# Nanobody mutations against a Rhizobium RelE/ParE family toxin

The starting design was a 117-residue nanobody (VHH) directed at a type II toxin-antitoxin system RelE/ParE family toxin from an unclassified Rhizobium.

Target sequence: MPDVVLSPKAEDDLREIWLSIAVHNEAAADKLILRLFAKMKLASDHPHIGPQKAELGEKTRFLTVGDYIILYEPRDDEIFVASIVYGGRDVQNRL

Starting nanobody: QVQLVESGGGLVQAGDSLRLSCAASGRLNIVFRLGWFRQAPGKERERVASILSFVDLTDYADSVKGRFTISRDNAKRTLYLQMNTLKPEDTAVYYCAAESYTRQYYWGQGTQVTVSS

Backbone model:
């Protein structure tokens, strides 16, 4: 997806997410990754759709998919995805 | 929207090696997974090996583990299948395939691999 740019951290996050689920269910791991990419693609079309989280960076915004949080920033023709984190109750409930 | 062209098939002896290539073109940014399938006469097409496009994670059918290696060169937009220690049971038409982020499949036309005893 040329409109979605993943940081090295975000690539590692996606790998870890897929692996953690795939040991039990590869189809479920695939489905989650596809849902994450669908949300990132939506944000590339509507860069300000995610709420701001300025504490993490001047332009930082976030998206949620289930218990996962995608941290990204809008850019001219794309979004930059900084990380994808599994939310704990403390972090997830505030976001 | 994705075109795939295989090459490198042929007739070899049991125990030989072959390297298949797949040239990919078109909208490659929509590709979620790349892989190789094969179909022997009278059998259903089966997955041989796959690689996730976003993180280079590989997976193999049990029948080829330790003998076959999937890899790719992003600069050349080429997917490879290195097939070592070939057996007559590996005789099949080998297909390069791409699965998009919308679960659409794109297929090459296939390349014949024949392994004689």
């Amino acid at each position: 997806m040329p409109d979605v740019v993943l940081s090295p951290k975000a690539e590692d996050d996606l790998r870890e997410i897929w692996l953690s689920i795939a040991v039990h269910n590869e189809a479920a791991a695939d489905k989650l990754i596809l849902r994450l990419f669908a949300k990132m693609k939506l944000a590339s079309d509507h860069p300000h759709i995610g709420p701001q989280k300025a504490e993490l960076g001047e332009k930082t915004r976030f998206l949620t998919v289930g218990d996962y949080i995608i941290l990204y920033e809008p850019r001219d023709d794309e979004i930059f995805v900084a990380s994808i984190v599994y939310g704990g109750r403390d972090v997830q409930n505030r976001l | 929207q994705v075109q795939l062209v295989e090459s490198g098939g042929g007739l070899v002896q049991a125990g030989d090696s072959l390297r298949l290539s797949c040239a990919a073109s078109g909208r490659l940014n929509i590709v979620f997974r790349l892989g190789w399938f094969r179909q022997a006469p009278g059998k259903e097409r089966e997955r041989v090996a796959s690689i996730l496009s976003f993180v280079d994670l590989t997976d193999y059918a049990d029948s080829v583990k330790g003998r076959f290696t999937i890899s790719r060169d992003n600069a050349k937009r080429t997917l490879y299948l290195q097939m070592n220690t070939l057996k007559p049971e590996d005789t099949a038409v080998y297909y390069c395939a791409a699965e998009s982020y919308t679960r659409q499949y794109y297929w090459g036309q296939g390349t014949q691999v024949t392994v004689s005893s």

All structures were predicted, and every change in binding was computed from them rather than measured. Numbering runs sequentially along each chain and follows no antibody scheme.

The nanobody lay across a largely hydrophobic, helical face of the target. In CDR1, Asn29 touched target Met1 and Pro2, Phe32 rested on target Asp30, Ile33 and Leu34, and Arg33 formed a salt bridge with target Asp30. In CDR2, Leu52, Phe54, Val55 and Leu57 together covered target Leu14, Arg15, Trp18, Leu19, Ile33 and Phe37, while Asp59 sat near the like charge of target Glu26. In CDR3, Tyr101 met target Phe37 and Arg103 met target Leu34.

Each round mutated the incumbent, the best nanobody so far, and was compared with it.

## Round 1: Ile30Leu, Leu52Lys, Leu57Val

With Ile30Leu in CDR1 and Leu52Lys and Leu57Val in CDR2, computed binding went up, and the variant became the incumbent. Lys52 kept leucine's contact with target Trp18 and added salt bridges to target Glu26 and Asp30, a plausible benefit of a long aliphatic chain with a charged tip. Val57 held target Trp18 but released Leu19, and binder position 30 had no stable contact before or after.

The pose also shifted. Binder Arg27 and Asn29 gained polar contacts with target Pro2, Asp3 and Val4, and binder Asp59 moved away from target Glu26. Binder Arg33 lost its salt bridge, and Phe54 left target Leu14. No single mutation could be credited.

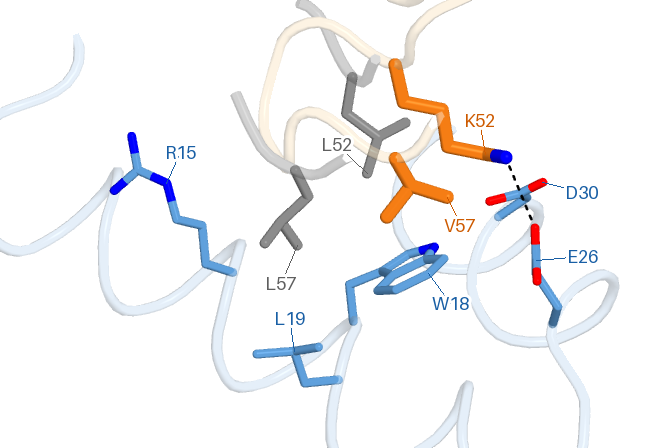
Leu52Lys and Leu57Val beside target Trp18, Leu19, Glu26 and Asp30, with old side chains gray, new ones orange and target residues blue. Here and below, any dashes link polar atoms that lie close in one sampled model; a bond that most other predictions lack is treated as absent in the text.

## Round 2: Asn29Leu, Phe54Gln, Val55Met

Asn29Leu, Phe54Gln and Val55Met together ranked far lower and were discarded. No reliable pose emerged. Asn29 had hydrogen-bonded to target Asp3 and the Val4 backbone, which a leucine side chain cannot do. Phe54 had packed against target Trp18 and Ile33, and Val55 against target Arg15 and Trp18, so polar glutamine or longer methionine may also have fitted poorly.

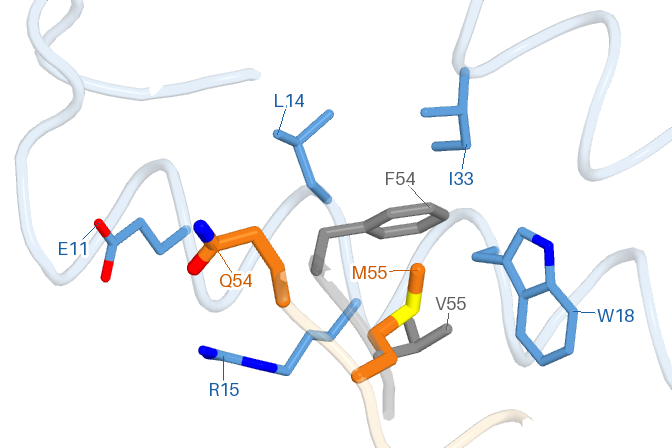
Phe54Gln and Val55Met laid onto the incumbent's pose, near target Arg15, Trp18 and Ile33.

## Round 3: Arg103Gly

Arg103Gly in CDR3 was predicted to be neutral, and the incumbent stayed. Arginine had only grazed target Leu34, so there was probably little to lose. Glycine made no lasting contact, and binder Tyr101 slipped off target Lys41.

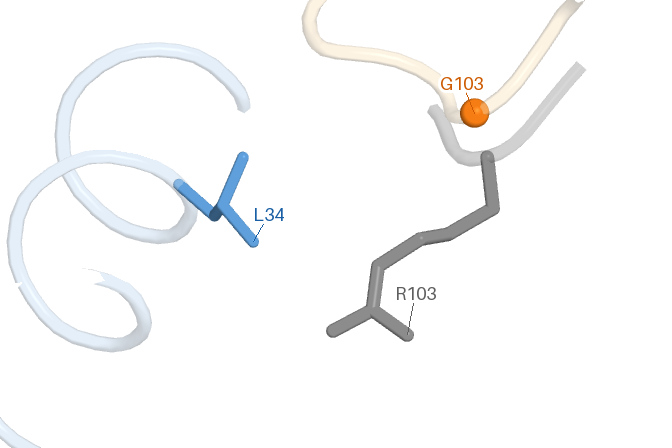
Arg103Gly beside target Leu34.

## Round 4: Arg27Phe, Phe54Pro, Val55Asn

Computed binding fell sharply with Arg27Phe, Phe54Pro and Val55Asn, and the set was rejected. Arg27 had hydrogen-bonded to the target Pro2 backbone and paired with Asp3, although it lay near the like-charged target Lys41. In CDR2, proline removed an aromatic ring and constrained the backbone, while asparagine brought polarity to target Trp18. With no dependable pose, these effects could not be separated.

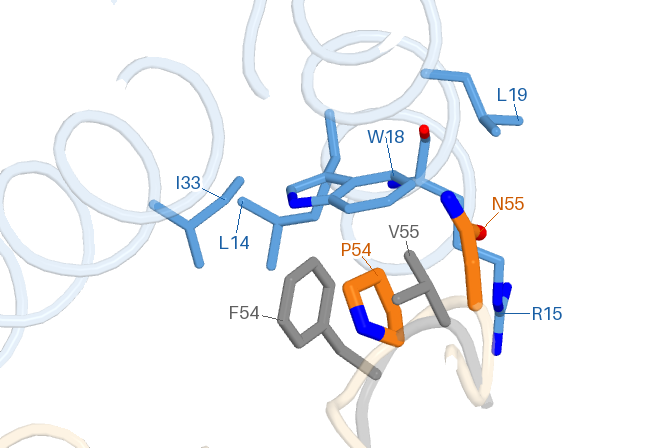
Phe54Pro and Val55Asn laid onto the incumbent's pose, near target Arg15, Trp18 and Ile33.

## Round 5: Phe54Tyr, Val57Lys, Tyr101Trp

The combination of Phe54Tyr, Val57Lys and Tyr101Trp was predicted to be strongly deleterious and was dropped. The complex could not be modelled with confidence. Binder positions 54 and 57, both against target Trp18, gained a hydroxyl and a charge, respectively. Tyr101 had lain on target Phe37, Ala38 and Lys41, where tryptophan may have been too bulky.

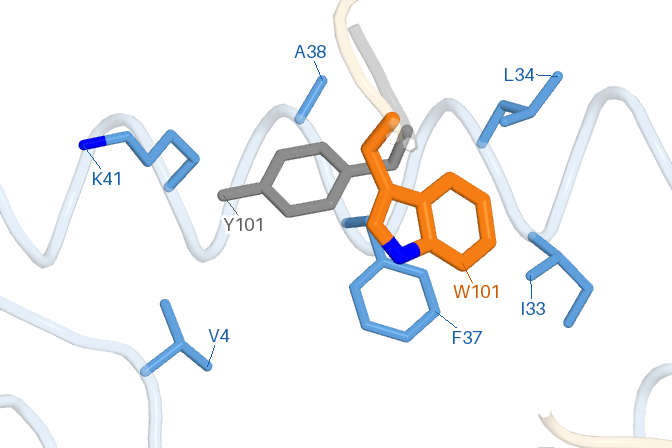
Tyr101Trp laid onto the incumbent's pose, near target Phe37, Ala38 and Lys41.

## Round 6: Phe54Trp, Tyr101Leu

Phe54Trp with Tyr101Leu ranked far below the incumbent, which was retained. One mutation enlarged the ring against target Trp18 and Ile33, and the other removed the ring against target Phe37. Both side chains were hydrophobic, yet the pose became uncertain, suggesting that shape mattered at one or both sites.

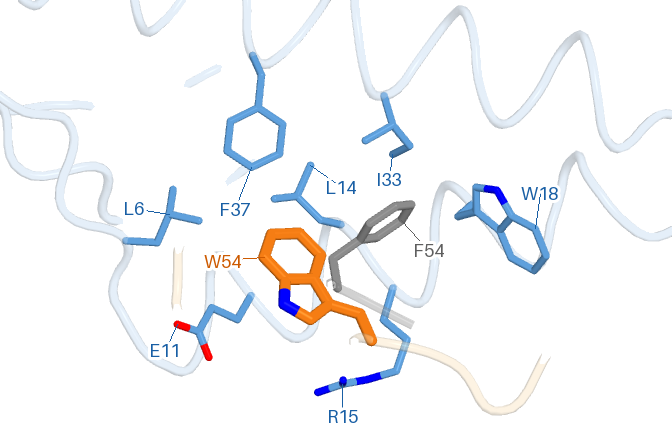
Phe54Trp among target Leu14, Arg15, Trp18, Ile33 and Phe37.

## Round 7: Asn29Ile, Val55Ala, Tyr101Lys

Asn29Ile, Val55Ala and Tyr101Lys sent computed binding steeply down and were not kept. Isoleucine lacked asparagine's polar group for the target strand at Asp3 and Val4, and alanine offered less surface to target Trp18. Lysine put a positive charge where tyrosine had touched target Lys41. Any of these could explain why no credible pose was found.

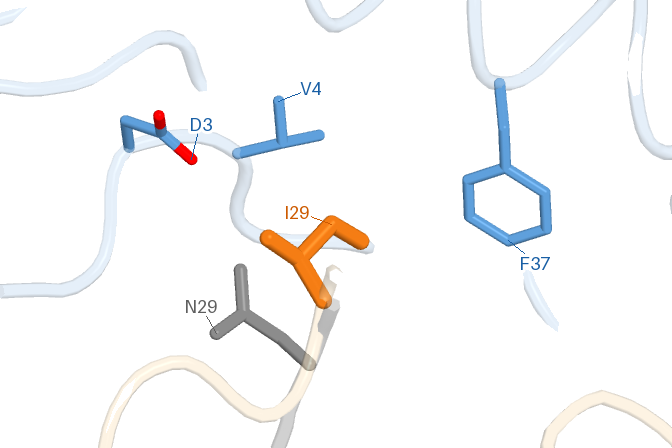
Asn29Ile near target Asp3, Val4 and Phe37.

## Round 8: Phe32Tyr

On its own, Phe32Tyr in CDR1 ranked far lower and was rejected. Phenylalanine had nestled against target Asp30, Ile33 and Leu34, whereas the tyrosine variant had no reliable placement. Only a hydroxyl had been added, which suggested that the site lacked the space or the hydrogen-bond partner for it.

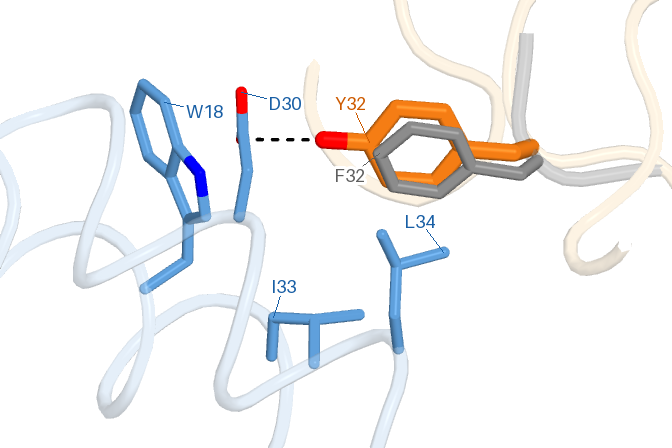
Phe32Tyr beside target Asp30, Ile33 and Leu34.

## Round 9: Leu34Met, Tyr101Trp

A large drop in computed binding followed Leu34Met and Tyr101Trp, leaving the incumbent in place. The binder's Leu34 had no consistent target contact, so the larger ring against target Phe37 and Ala38 was the more direct suspect. The pose was unresolved, however, and methionine could have disturbed the nanobody's own packing.

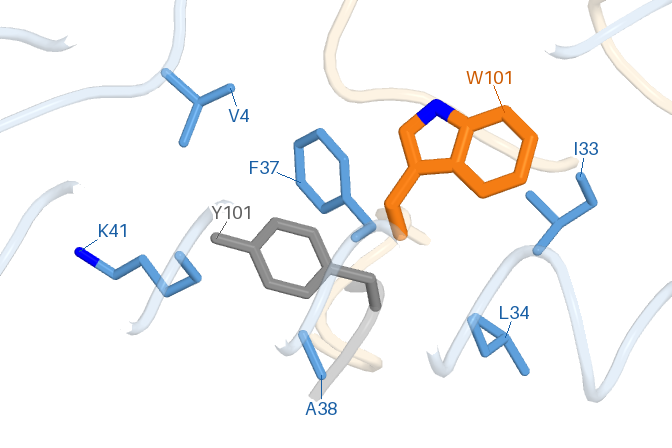
Tyr101Trp near target Phe37, Ala38 and Lys41.

## Round 10: Phe32Lys, Val57Pro

Phe32Lys and Val57Pro were predicted to be highly deleterious and were set aside. Lysine might have paired with target Asp30, but it also placed a charge by the nonpolar target Ile33 and Leu34. Proline may have distorted CDR2 where valine had touched target Trp18. No trustworthy pose was available to distinguish these explanations.

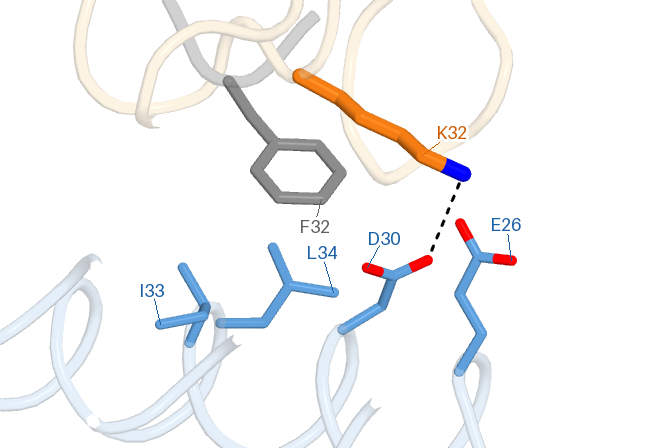
Phe32Lys near target Glu26, Asp30, Ile33 and Leu34.

## Round 11: Phe32Tyr, Val57Leu

Pairing Phe32Tyr with Val57Leu lowered computed binding greatly, and neither was adopted. The model again could not settle on a pose. Tyrosine against target Asp30, Ile33 and Leu34 had done this alone in round 8, and restoring the original leucine beside target Trp18 did not compensate.

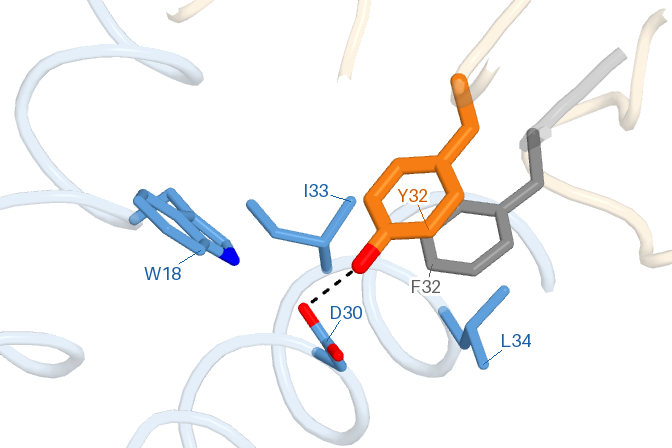
Phe32Tyr with target Trp18, Asp30, Ile33 and Leu34.

## Round 12: Phe54Tyr

Phe54Tyr alone ranked much lower, so phenylalanine stayed. It had packed on target Trp18 and Ile33, with a backbone hydrogen bond to target Arg15, and tyrosine left the pose undetermined. The site appeared intolerant of extra bulk or polarity at the ring tip. This mutation could by itself have accounted for round 5.

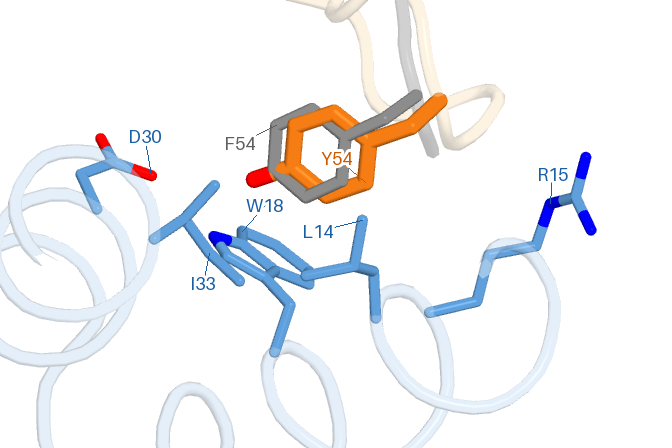
Phe54Tyr among target Leu14, Arg15, Trp18 and Ile33.

## Round 13: Phe32Gly, Phe54Tyr, Val55Lys

Computed binding went far down with Phe32Gly, Phe54Tyr and Val55Lys, and the incumbent stood. Glycine stripped the side chain covering target Ile33 and Leu34, and lysine brought a like charge toward target Arg15. Because Phe54Tyr was already enough to lose a well-defined pose, the same result here said little about either.

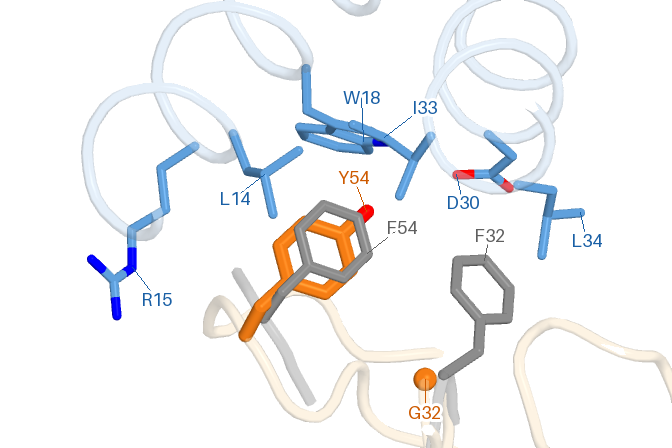
Phe54Tyr and Phe32Gly laid onto the incumbent's pose, near target Trp18, Ile33 and Leu34.

## Round 14: Arg27Tyr, Tyr101Trp

The variant carrying Arg27Tyr and Tyr101Trp ranked far lower and was discarded. It gave no convincing pose. Tyrosine could not replace arginine's salt bridge to target Asp3, and tryptophan again enlarged the ring on target Phe37. Every variant containing Tyr101Trp had ranked poorly, but always with other mutations present.

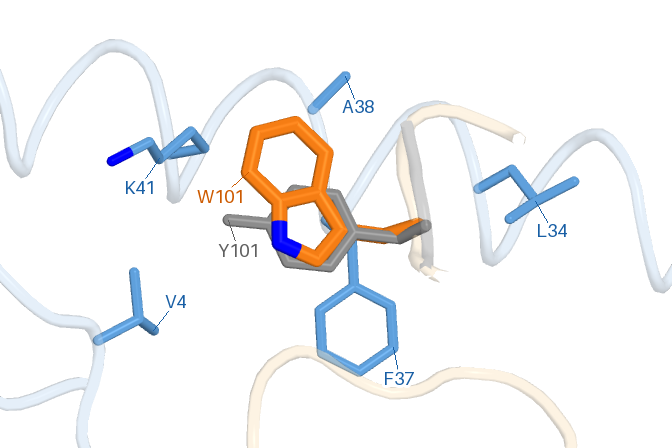
Tyr101Trp with target Val4, Phe37, Ala38 and Lys41.

## Round 15: Arg27Glu

Arg27Glu left computed binding essentially unchanged and was not carried forward. Glutamate rested on target Met1, giving up arginine's bonds to target Pro2 and Asp3 but also its repulsion with target Lys41. Binder Arg33 regained its salt bridge to target Asp30, while Tyr101 lost target Lys41. These changes may have offset one another, and the Asp3 salt bridge appeared dispensable.

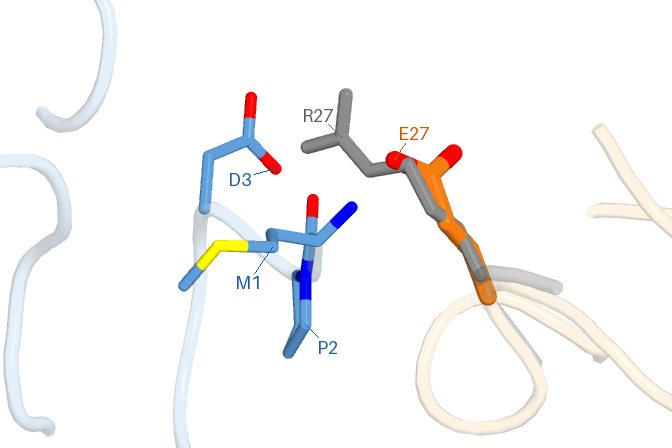
Arg27Glu beside target Met1, Pro2 and Asp3.

## Round 16: Phe32Leu

Phe32Leu ranked about level with the incumbent and did not replace it. Leucine kept target Asp30 and Leu34 but not Ile33. Binder Leu30 reached target Val4, and Arg27 gained packing on target Asp3 and a salt bridge to Glu78 while releasing the Pro2 backbone. Lys52 lost its packing on target Asp30, and Phe54 its backbone hydrogen bond. Given the tyrosine result, binder position 32 seemed to need nonpolar character more than aromaticity.

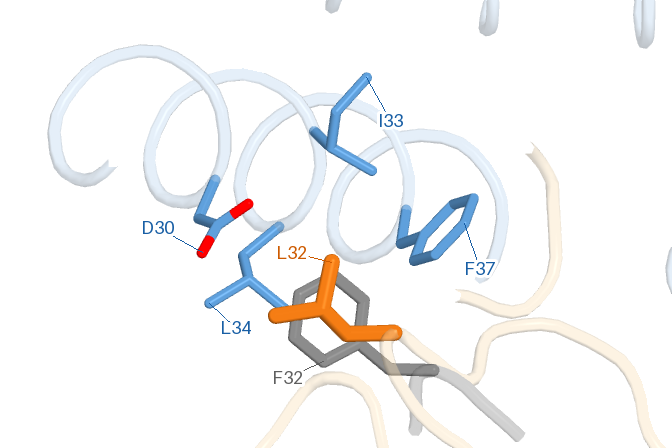
Phe32Leu beside target Asp30, Ile33, Leu34 and Phe37.

## Round 17: Val31Ile, Arg103Ile

Val31Ile in CDR1 and Arg103Ile in CDR3 were predicted to be beneficial and gave a new incumbent. Neither isoleucine touched the target consistently, so their own contacts did not explain the gain. Binder Leu30 now packed against target Val4 and Phe37, possibly because its larger neighbor had reshaped CDR1. Lys52 stopped packing on target Asp30, and Phe54 lost its backbone bond to target Arg15.

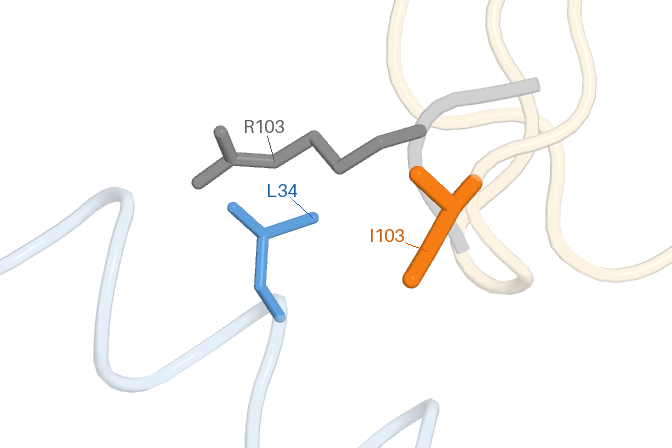
Arg103Ile near target Leu34.

## Round 18: Asn29Ser

Computed binding rose markedly with Asn29Ser, which was carried forward. Serine kept the hydrogen bond to the target Val4 backbone and gave up the one to Asp3. Binder Arg27 gained a hydrogen bond to the target Met1 backbone, and Ile103 settled on target Leu34. A smaller polar side chain may have let CDR1 sit closer to the target strand, consistent with the low-ranking variants that carried leucine or isoleucine here.

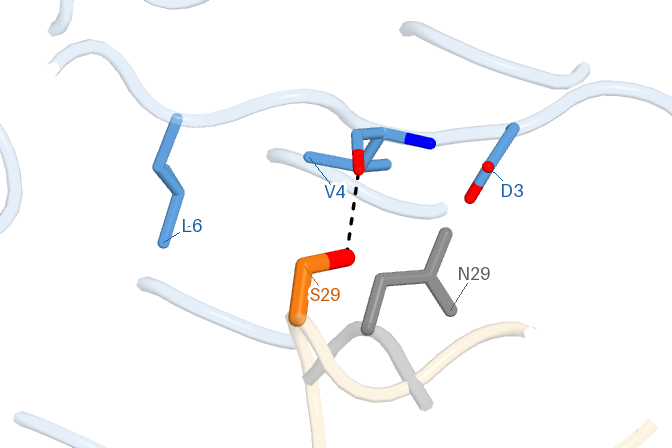
Asn29Ser beside target Asp3, Val4 and Leu6.

## Round 19: Ile103Gly

Ile103Gly made little difference to computed binding, and isoleucine was retained. Glycine gave up the contact with target Leu34, which therefore seemed to contribute little. This echoed round 3 and pointed tentatively to Val31Ile as the more useful mutation of round 17.

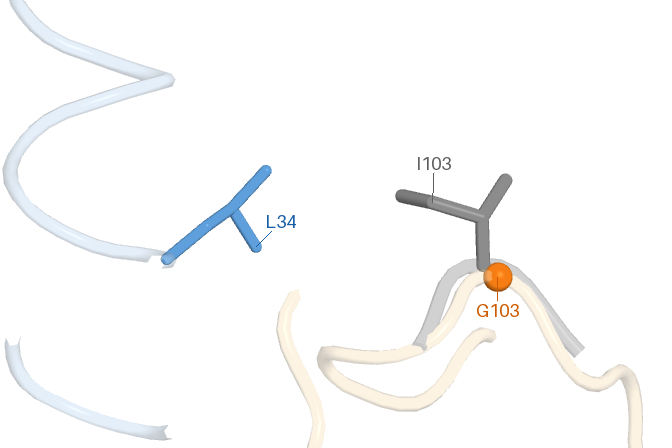
Ile103Gly beside target Leu34.

## Final design

The best design was the round 18 variant, carrying Asn29Ser, Ile30Leu, Val31Ile, Leu52Lys, Leu57Val and Arg103Ile. It ranked far higher than the starting nanobody, and its interface was predicted with confidence.

Final nanobody: QVQLVESGGGLVQAGDSLRLSCAASGRLSLIFRLGWFRQAPGKERERVASIKSFVDVTDYADSVKGRFTISRDNAKRTLYLQMNTLKPEDTAVYYCAAESYTIQYYWGQGTQVTVSS

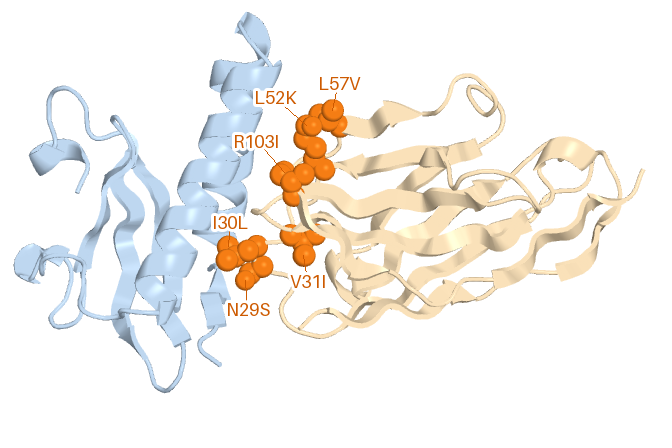
The final complex, with the target pale blue, the binder pale orange and side chains that differ from the start as orange spheres.

## What the target wants from a binder

The predictions favored closely fitted nonpolar side chains on the target's helices: phenylalanine at binder position 54 against target Trp18 and Ile33, and phenylalanine or leucine at 32 against target Asp30 and Leu34. In the best design, binder Val55 and Val57 also covered target Trp18, while Leu30, next to Ile31, and Tyr101 covered the patch around target Phe37 and Lys41. These positions were never mutated singly, so their preferences were less certain.

Around this core, the predictions favored a small hydrogen-bonding serine at binder position 29, facing the target Val4 backbone. Lysine at 52, spanning target Trp18 and Asp30, belonged to a beneficial set. Binder position 27 tolerated either charge, and 103 needed no side chain.

The clearest mutations to avoid were tyrosines at binder positions 32 and 54, each predicted to be strongly deleterious alone. Other replacements of Phe54, any tested replacement of Val55 or Tyr101, and bulky nonpolar residues at 29 were also disfavored, though only in combinations.